Substitutions in a nanobody designed against a resolvase HTH domain-containing protein

The target was a resolvase HTH domain-containing protein from Roseobacteraceae.

Target sequence: MAHAKASADAPRKYRGKKPSFDRQTFNVVQSMLVKKAHTVSAIARETNLSRQAVLRIRDEPEAADAALKRWGM

Starting nanobody, numbered sequentially along the chain: QVQLVESGGGSVQAGGSLRLSCAASGNTSSKDDYGWFRQAPGKEREGVAALFGGIGFTYYADSVKGRFTVSLDNAKNTVYLQMNSLKPEDTALYYCAAVSASSRRRYNIFRDPQYWGQGTQVTVSA

Predicted complex (target, then binder):
């Protein structure tokens, strides 16, 4: 399939899934996690992110940062 | 509905200080989220500070950390941005933004704020 669809928005195959958060929200979540004063659920509610997104930032921060970079975010 | 009115902008020499105010009126809560943004000519608007009222957390962009402080006076429903050690590169139109606690499921203070003020100009000369 040489024509793996370049979607109308962006080629997805080699960039992975677009993050559900922007750069500043990623930074905010990291800052909240470093303080260790707040649960994953509280952070997710406050930032309007899924718990899974917050867990991914917590557990795989370098991968989350790389995903933002691949999407120019 | 919430209305936001910024004040306190002006001209100052590098190294000086200014305090911006954002008076919030309407259906406000101490649990609301507030943000300060700035936009310099020819640049994209950027968030510089936020107060997340639901969890009592403050955030600062790296470019202003240690120099700017955000605070809330609950009695006056007024958010402040104390700006110290100002630099010419801090010159911008500064905006206050908000997300009501009841709307947090729909909005994020940095990605898509619910309410915006009109802005107040800060000019820092060398």
């Amino acid at each position: 399939m040489a024509h793996a669809k370049a979607s109308a928005d962006a080629p997805r195959k080699y960039r992975g899934k677009k993050p559900s958060f922007d750069r500043q929200t990623f930074n905010v979540v990291q800052s909240m996690l470093v303080k260790k004063a707040h649960t994953v659920s509280a952070i997710a509610r406050e930032t309007n992110l899924s718990r899974q997104a917050v867990l991914r930032i917590r557990d795989e921060p370098e991968a989350a940062d790389a995903a933002l970079k691949r999407w120019g975010m | 509905q919430v209305q936001l009115v910024e004040s306190g902008g002006g001209s100052v020499q590098a190294g000086g200080s200014l305090r911006l105010s954002c008076a919030a009126s309407g259906n406000t809560s101490s649990k609301d989220d507030y943000g300060w943004f700035r936009q310099a000519p020819g640049k994209e608007r950027e968030g510089v500070a936020a107060l997340f009222g639901g969890i009592g957390f403050t955030y600062y962009a790296d470019s202003v950390k240690g120099r700017f402080t955000v605070s809330l006076d609950n009695a006056k429903n007024t958010v402040y941005l104390q700006m110290n050690s100002l630099k010419p590169e801090d010159t911008a139109l500064y905006y206050c933004a908000a997300v009501s606690a009841s709307s947090r499921r729909r909005y994020n203070i940095f990605r898509d704020p619910q309410y915006w003020g009109q802005g107040t100009q800060v000019t820092v000369s060398a």

All structures and all effects of sequence changes described here were computed, and none was measured.

In the first trial, Gly54 to Phe, applied to the binder's CDR2, yielded a predicted affinity equivalent to that of the starting design. Gly54 had made a backbone hydrogen bond to target Glu46. Phe54 kept that bond and laid its ring against target Ala42, Arg45 and Glu46, while binder Ile55 gained a backbone hydrogen bond to Glu46. There was evidently room for a large side chain, but covering charged residues with a nonpolar ring may have offered little net benefit. The starting design remained the baseline.

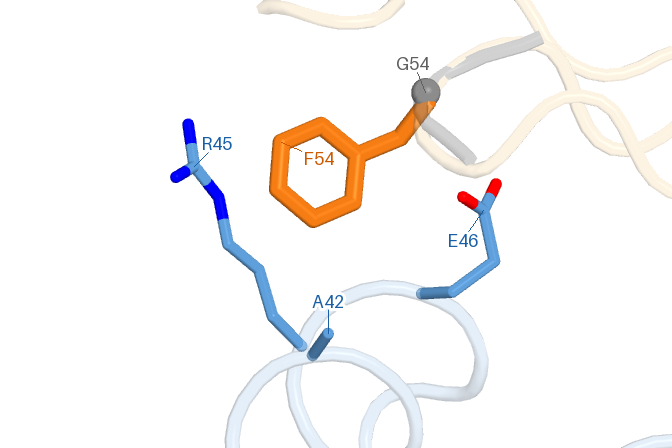
Gly54 to Phe beside target Ala42, Arg45 and Glu46, with the old side chain in gray, the new one in orange and target residues in blue. In every panel, a dashed line is a polar contact in that particular model; a bond that most other predictions lack is treated as absent in the text.

With Phe57 to Tyr, also in CDR2, the binder was predicted to bind worse. Phe57 had rested against Ser31, Met32 and Lys35 on a target helix. The variant could not be placed reliably on the target, so its contacts were unknown. Tyrosine differs only by a hydroxyl, which suggested that the site was sensitive to extra length or polarity at the ring's tip. The substitution was not kept.

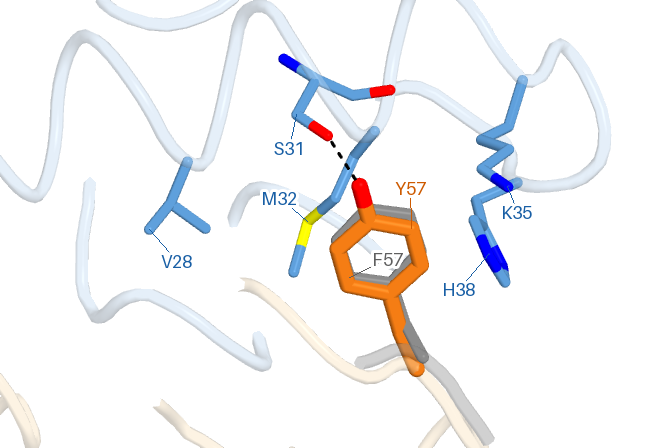
Phe57 to Tyr, shown with target Val28, Ser31, Met32, Lys35 and His38.

The binder with Phe57 to Leu was expected to bind far less avidly than the baseline. Again, no dependable binding arrangement emerged. Leucine is hydrophobic but smaller and branched, and it probably could not reproduce the flat surface that phenylalanine presented to target Ser31, Met32 and Lys35. Phe57 was retained.

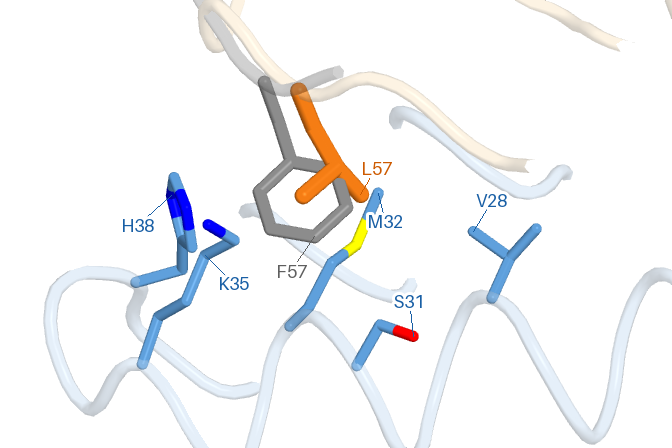
Phe57 to Leu, shown with target Val28, Ser31, Met32, Lys35 and His38.

For the variant combining Tyr107 to Arg and Arg111 to Gly in CDR3, predicted affinity held steady. Position 107 only grazed target Asn48 with either side chain. Arg111 had lain lightly against target Ser20, Asp22, Thr25 and Asn48, and Gly111 kept only faint contact with Asp22 and Thr25. Elsewhere, binder Arg106 gained a backbone hydrogen bond to Asn48, and binder Asn108 settled against target Thr47. Both substituted positions seemed peripheral in this design, although opposing effects could have cancelled. The baseline was unchanged.

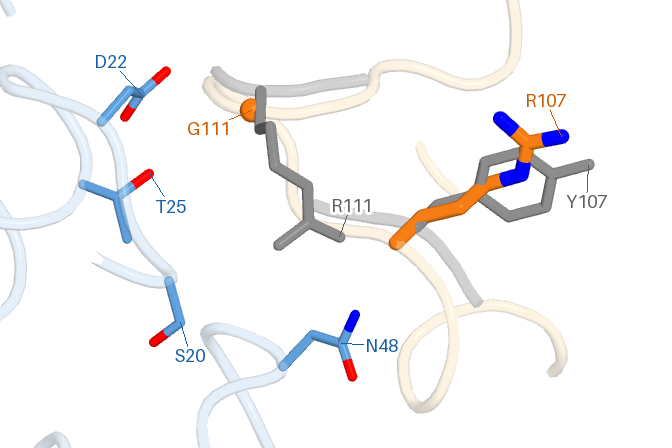
Tyr107 to Arg and Arg111 to Gly, shown with target Ser20, Asp22, Thr25 and Asn48.

Phe57 to Trp and Tyr59 to Phe, applied together in CDR2, yielded a much looser binder in the prediction. Tyr59 had lain against target Asn27 and Val28, on the helix that also carried the partners of Phe57. The variant's position on the target was too uncertain for contacts to be assigned. An oversized ring at 57 would fit that position's earlier sensitivity, but the loss of the hydroxyl at 59 could also have contributed. Neither substitution was kept.

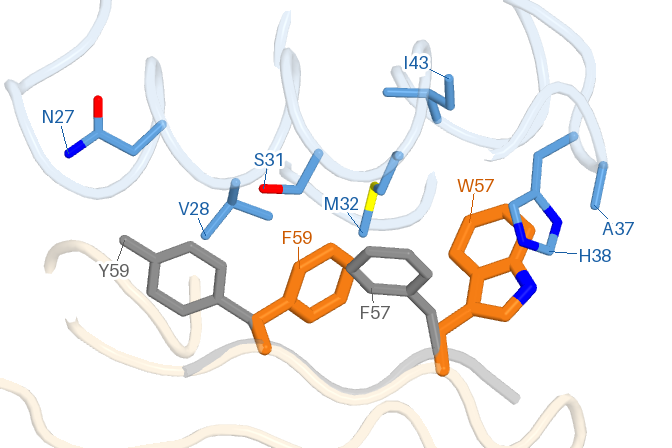
Phe57 to Trp and Tyr59 to Phe, with the variant overlaid on the earlier design's pose near target Asn27, Val28, Ser31 and Met32.

As for Gly54 to Asn, the binder ended up with better predicted binding. Where glycine had offered target Glu46 only its backbone, Asn54 both hydrogen-bonded to that residue and packed against it. Binder Phe52 lost its own contact with Glu46. An amide is a good hydrogen-bond donor to a carboxylate, which may explain why asparagine helped where phenylalanine had made no difference. This variant became the baseline.

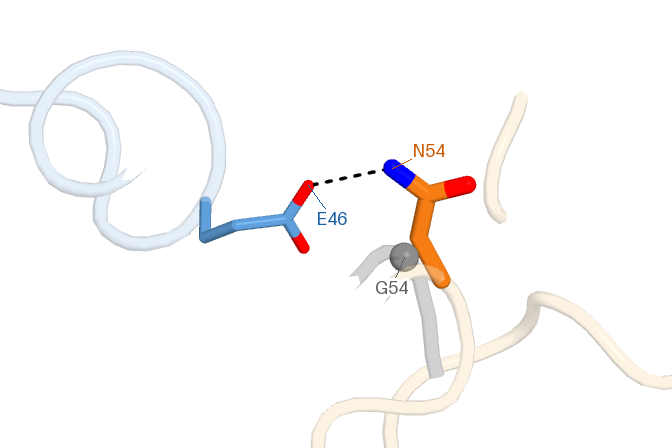
Gly54 to Asn, shown with target Glu46.

The binder with Phe52 to Gly, in CDR2, was predicted to bind far less avidly than the baseline. Phe52 had covered target Val28 and Met32, and without its ring the complex could not be modelled with confidence. Removing the side chain probably left this hydrophobic patch uncovered and may also have made the loop more flexible. The substitution was discarded.

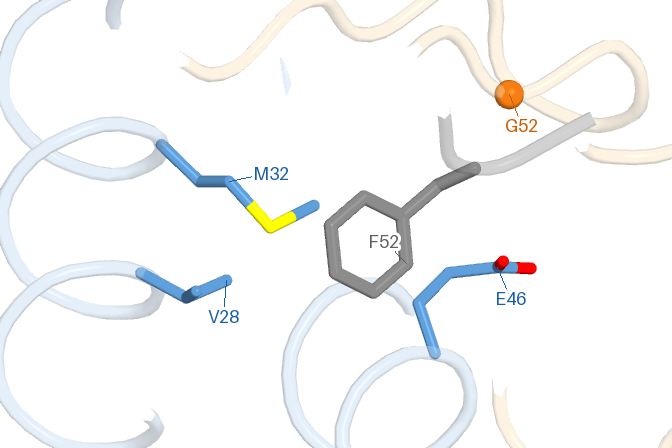
Phe52 to Gly, shown with target Val28, Met32 and Glu46.

For the variant with Asp33 to Thr in CDR1 and Arg106 to Gly in CDR3, predicted affinity improved. Asp33 had placed a negative charge close to target Glu46, whereas neutral Thr33 merely brushed it. Position 106 had only marginal contact with target Asn48 before and after. Packing was also gained between binder Phe52 and Glu46, binder Arg104 and target Arg45, and binder Asn108 and target Thr47. Relief of charge repulsion was a plausible cause, but glycine might also have let CDR3 settle differently, and neither substitution was tested alone. Both were carried into the new baseline.

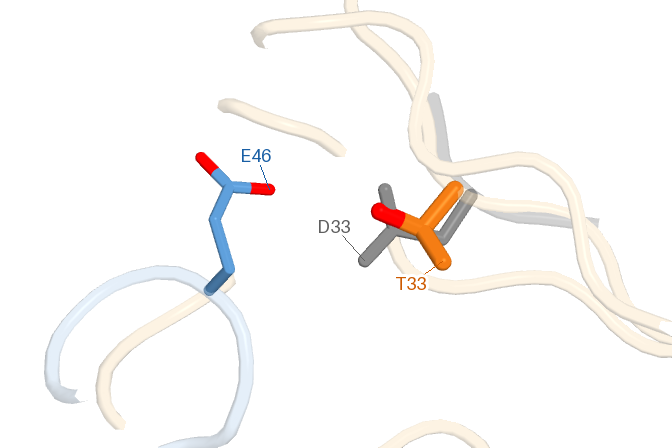
Asp33 to Thr, shown with target Glu46.

Tyr59 to Thr, applied to this baseline, yielded a binder predicted to be looser. The tyrosine had spanned target Asn27 and Val28, while threonine reached only Val28. Binder Arg111 also lost the hydrogen bond it had by then formed with the backbone of target Ser20. The shorter side chain apparently covered too little of the helix, and Tyr59 was retained.

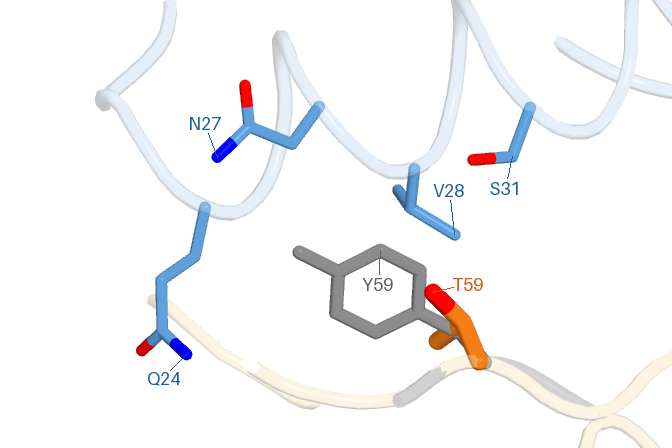
Tyr59 to Thr, shown with target Gln24, Asn27, Val28 and Ser31.

With Tyr107 to Asp, the binder came out worse in predicted binding. Both side chains made only glancing contact with target Asn48, and the differences lay elsewhere. Binder Arg104 lost its packing against target Arg45 and Glu46 and its salt bridge to Glu46. In exchange, binder Tyr59 reached target Gln24, and binder Gly106 formed a backbone hydrogen bond to Asn48. Since arginine had been tolerated at 107 in a paired substitution, the negative charge may have disturbed this arginine-rich loop, though the local contacts did not explain the decline. The baseline stood.

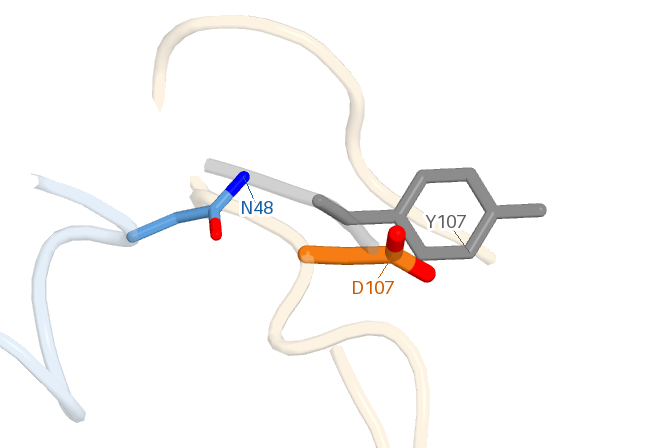
Tyr107 to Asp, shown with target Asn48.

The binder with Phe52 to Met was expected to bind about as avidly as the baseline. Met52 kept the contacts with target Met32 and Glu46 but no longer reached Val28. Binder Phe57 gained packing against target His38, and binder Ser103 gained a backbone hydrogen bond to target Arg45. Against this, binder Asn54 lost its hydrogen bond to Glu46, and binder Ile55 and Arg104 lost their packing against Met32 and Arg45, respectively. A long hydrophobic side chain thus seemed able to stand in for the ring, as glycine could not. The substitution was not adopted.

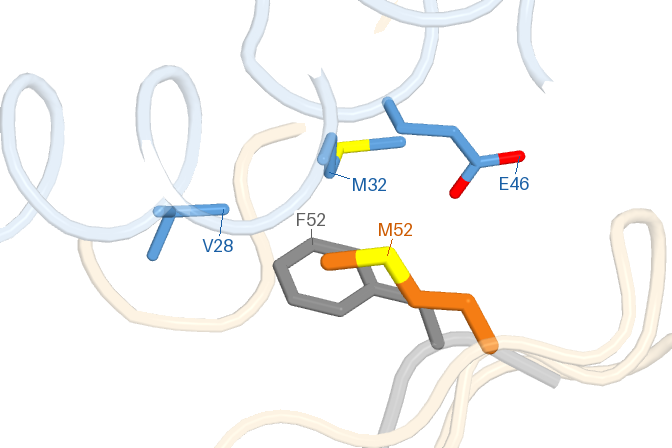
Phe52 to Met, shown with target Val28, Met32 and Glu46.

For the Asn108 to Ser variant, in CDR3, predicted affinity stayed about level. Asn108 had hydrogen-bonded to target Thr25 and to the backbone of target Thr47, against which it also packed. The shorter serine only skimmed Thr47 and Asn48, and binder Arg105 lost its backbone hydrogen bond to Asn48. New packing of binder Tyr59 against target Gln24, and of binder Arg111 against target Asp22 and Thr25, may have compensated. Asn108 stayed in the baseline, although its hydrogen bonds appeared dispensable.

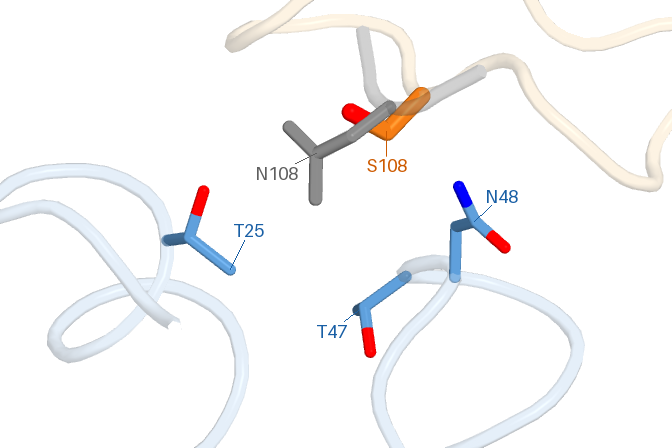
Asn108 to Ser, shown with target Thr25, Thr47 and Asn48.

Phe57 to Tyr and Arg111 to His, applied together, yielded a far looser binder by prediction. Tyr57 kept the packing against target Ser31, Met32 and Lys35 and added a hydrogen bond to Ser31. His111 rested against target Asp22, giving up the arginine's hydrogen bond to the backbone of Ser20. These contacts did not account for so large a decline. Tyr57 alone had already been unfavorable, but its share here could not be separated from that of His111. Neither was kept.

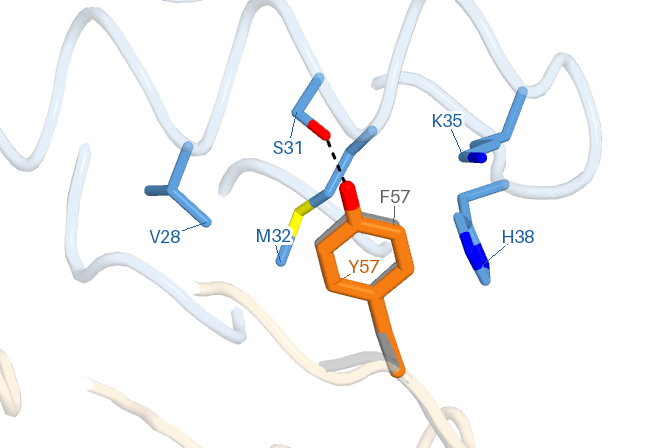
Phe57 to Tyr, shown with target Val28, Ser31, Met32, Lys35 and His38.

As for Arg104 to Tyr with Arg111 to His, both in CDR3, the binder was predicted to bind worse. Arg104 had packed against target Arg45 and Glu46 and formed a salt bridge with the latter, whereas Tyr104 found no consistent partner. His111 again traded the bond to Ser20 for packing against Asp22, and the backbone hydrogen bond to target Asn48 shifted from binder Arg105 to Gly106. Removing positive charges near the acidic Glu46 and Asp22 may have been costly, but either substitution could have been responsible. The baseline was retained.

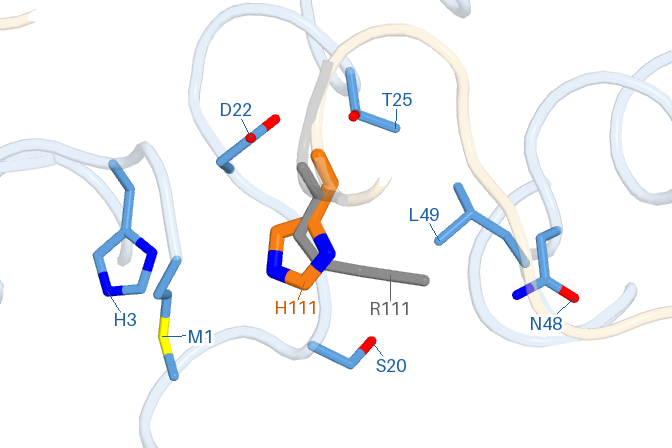
Arg111 to His, shown with nearby target residues including Ser20, Asp22, Thr25 and Asn48.

The binder with Phe52 to Tyr was expected to bind more avidly than the baseline. Tyr52 covered target Val28, Met32 and Glu46, just as phenylalanine had. Binder Tyr59 gained packing against target Gln24, binder Arg111 settled against target Asp22, and binder Gly106 formed a backbone hydrogen bond to target Asn48. Binder Arg104 lost its contacts with Arg45 and Glu46, including the salt bridge, which was therefore not essential in this setting. The hydroxyl may have suited the polar edge of the hydrophobic patch, but no hydrogen bond from it was identified, and the reason for the gain remained uncertain. This variant became the baseline.

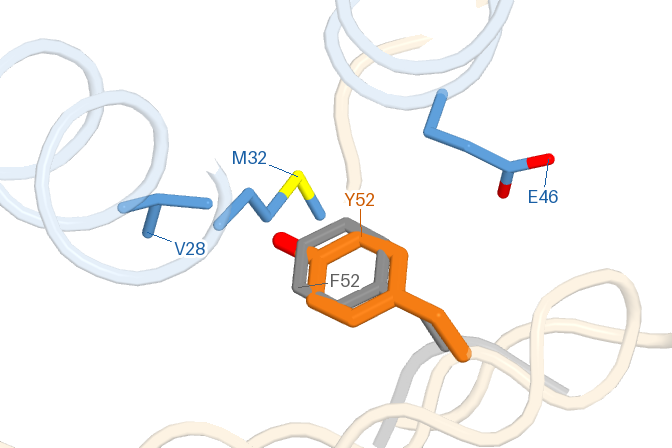
Phe52 to Tyr, shown with target Val28, Met32 and Glu46.

For the Phe57 to Tyr variant of this baseline, predicted affinity declined sharply. Phe57 had still been seated against target Ser31, Met32 and Lys35, and the variant gave no trustworthy model of the complex. The same added hydroxyl that had helped at position 52 was thus disfavored at 57, perhaps because the ring there needed a closer fit. Phe57 was retained.

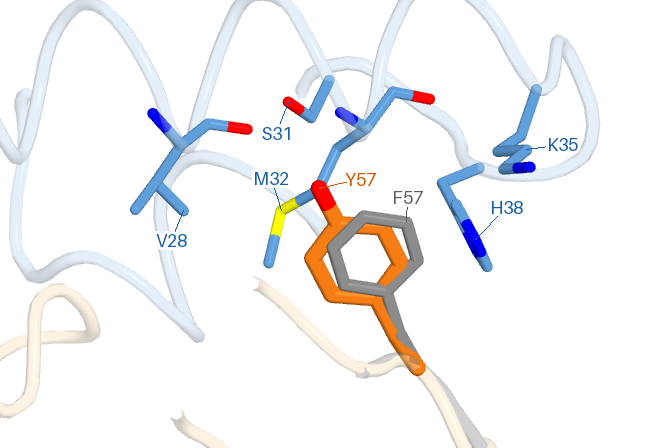
Phe57 to Tyr, with the variant overlaid on the earlier design's pose near target Val28, Ser31, Met32, Lys35 and His38.

The best design overall carried Asp33 to Thr, Phe52 to Tyr, Gly54 to Asn and Arg106 to Gly. It was predicted to bind far better than the starting nanobody, and its interface was modelled with confidence.

Final sequence: QVQLVESGGGSVQAGGSLRLSCAASGNTSSKDTYGWFRQAPGKEREGVAALYGNIGFTYYADSVKGRFTVSLDNAKNTVYLQMNSLKPEDTALYYCAAVSASSRRGYNIFRDPQYWGQGTQVTVSA

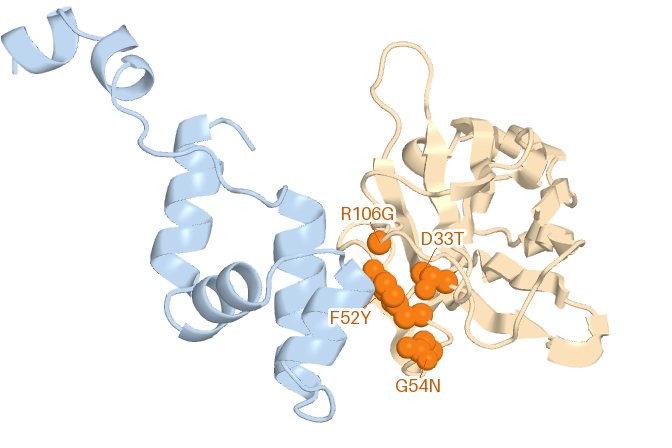
The whole final complex, with the target in pale blue, the binder in pale orange and the side chains that differ from the start as orange spheres.

Taken together, the predictions favored a binder that covered the target helix from Gln24 to Lys35 with large hydrophobic side chains, mostly from CDR2. Binder position 57, against target Ser31, Met32 and Lys35, was the most demanding, since every variant lacking phenylalanine there fared worse. Position 52 needed bulk over target Val28 and Met32, with tyrosine preferred, phenylalanine and methionine workable, and glycine strongly disfavored. At 59, tyrosine was favored over the shorter threonine. Binder Ile55 and Phe110 added packing, and the backbone of framework Gly47 hydrogen-bonded to target Gln24, but these positions were not varied.

Around target Glu46, the predictions favored neutral polar side chains: asparagine at binder position 54 and, on the evidence of a paired substitution, threonine instead of aspartate at 33 together with glycine at 106. CDR3 supplied more exchangeable polar contacts with target Ser20, Asp22, Thr25, Thr47 and Asn48, and serine served about as well as asparagine at 108. Aspartate at 107 and both combinations containing histidine at 111 were disfavored. Above all, the predictions argued against replacing Phe57 or stripping side-chain bulk from positions 52 and 59.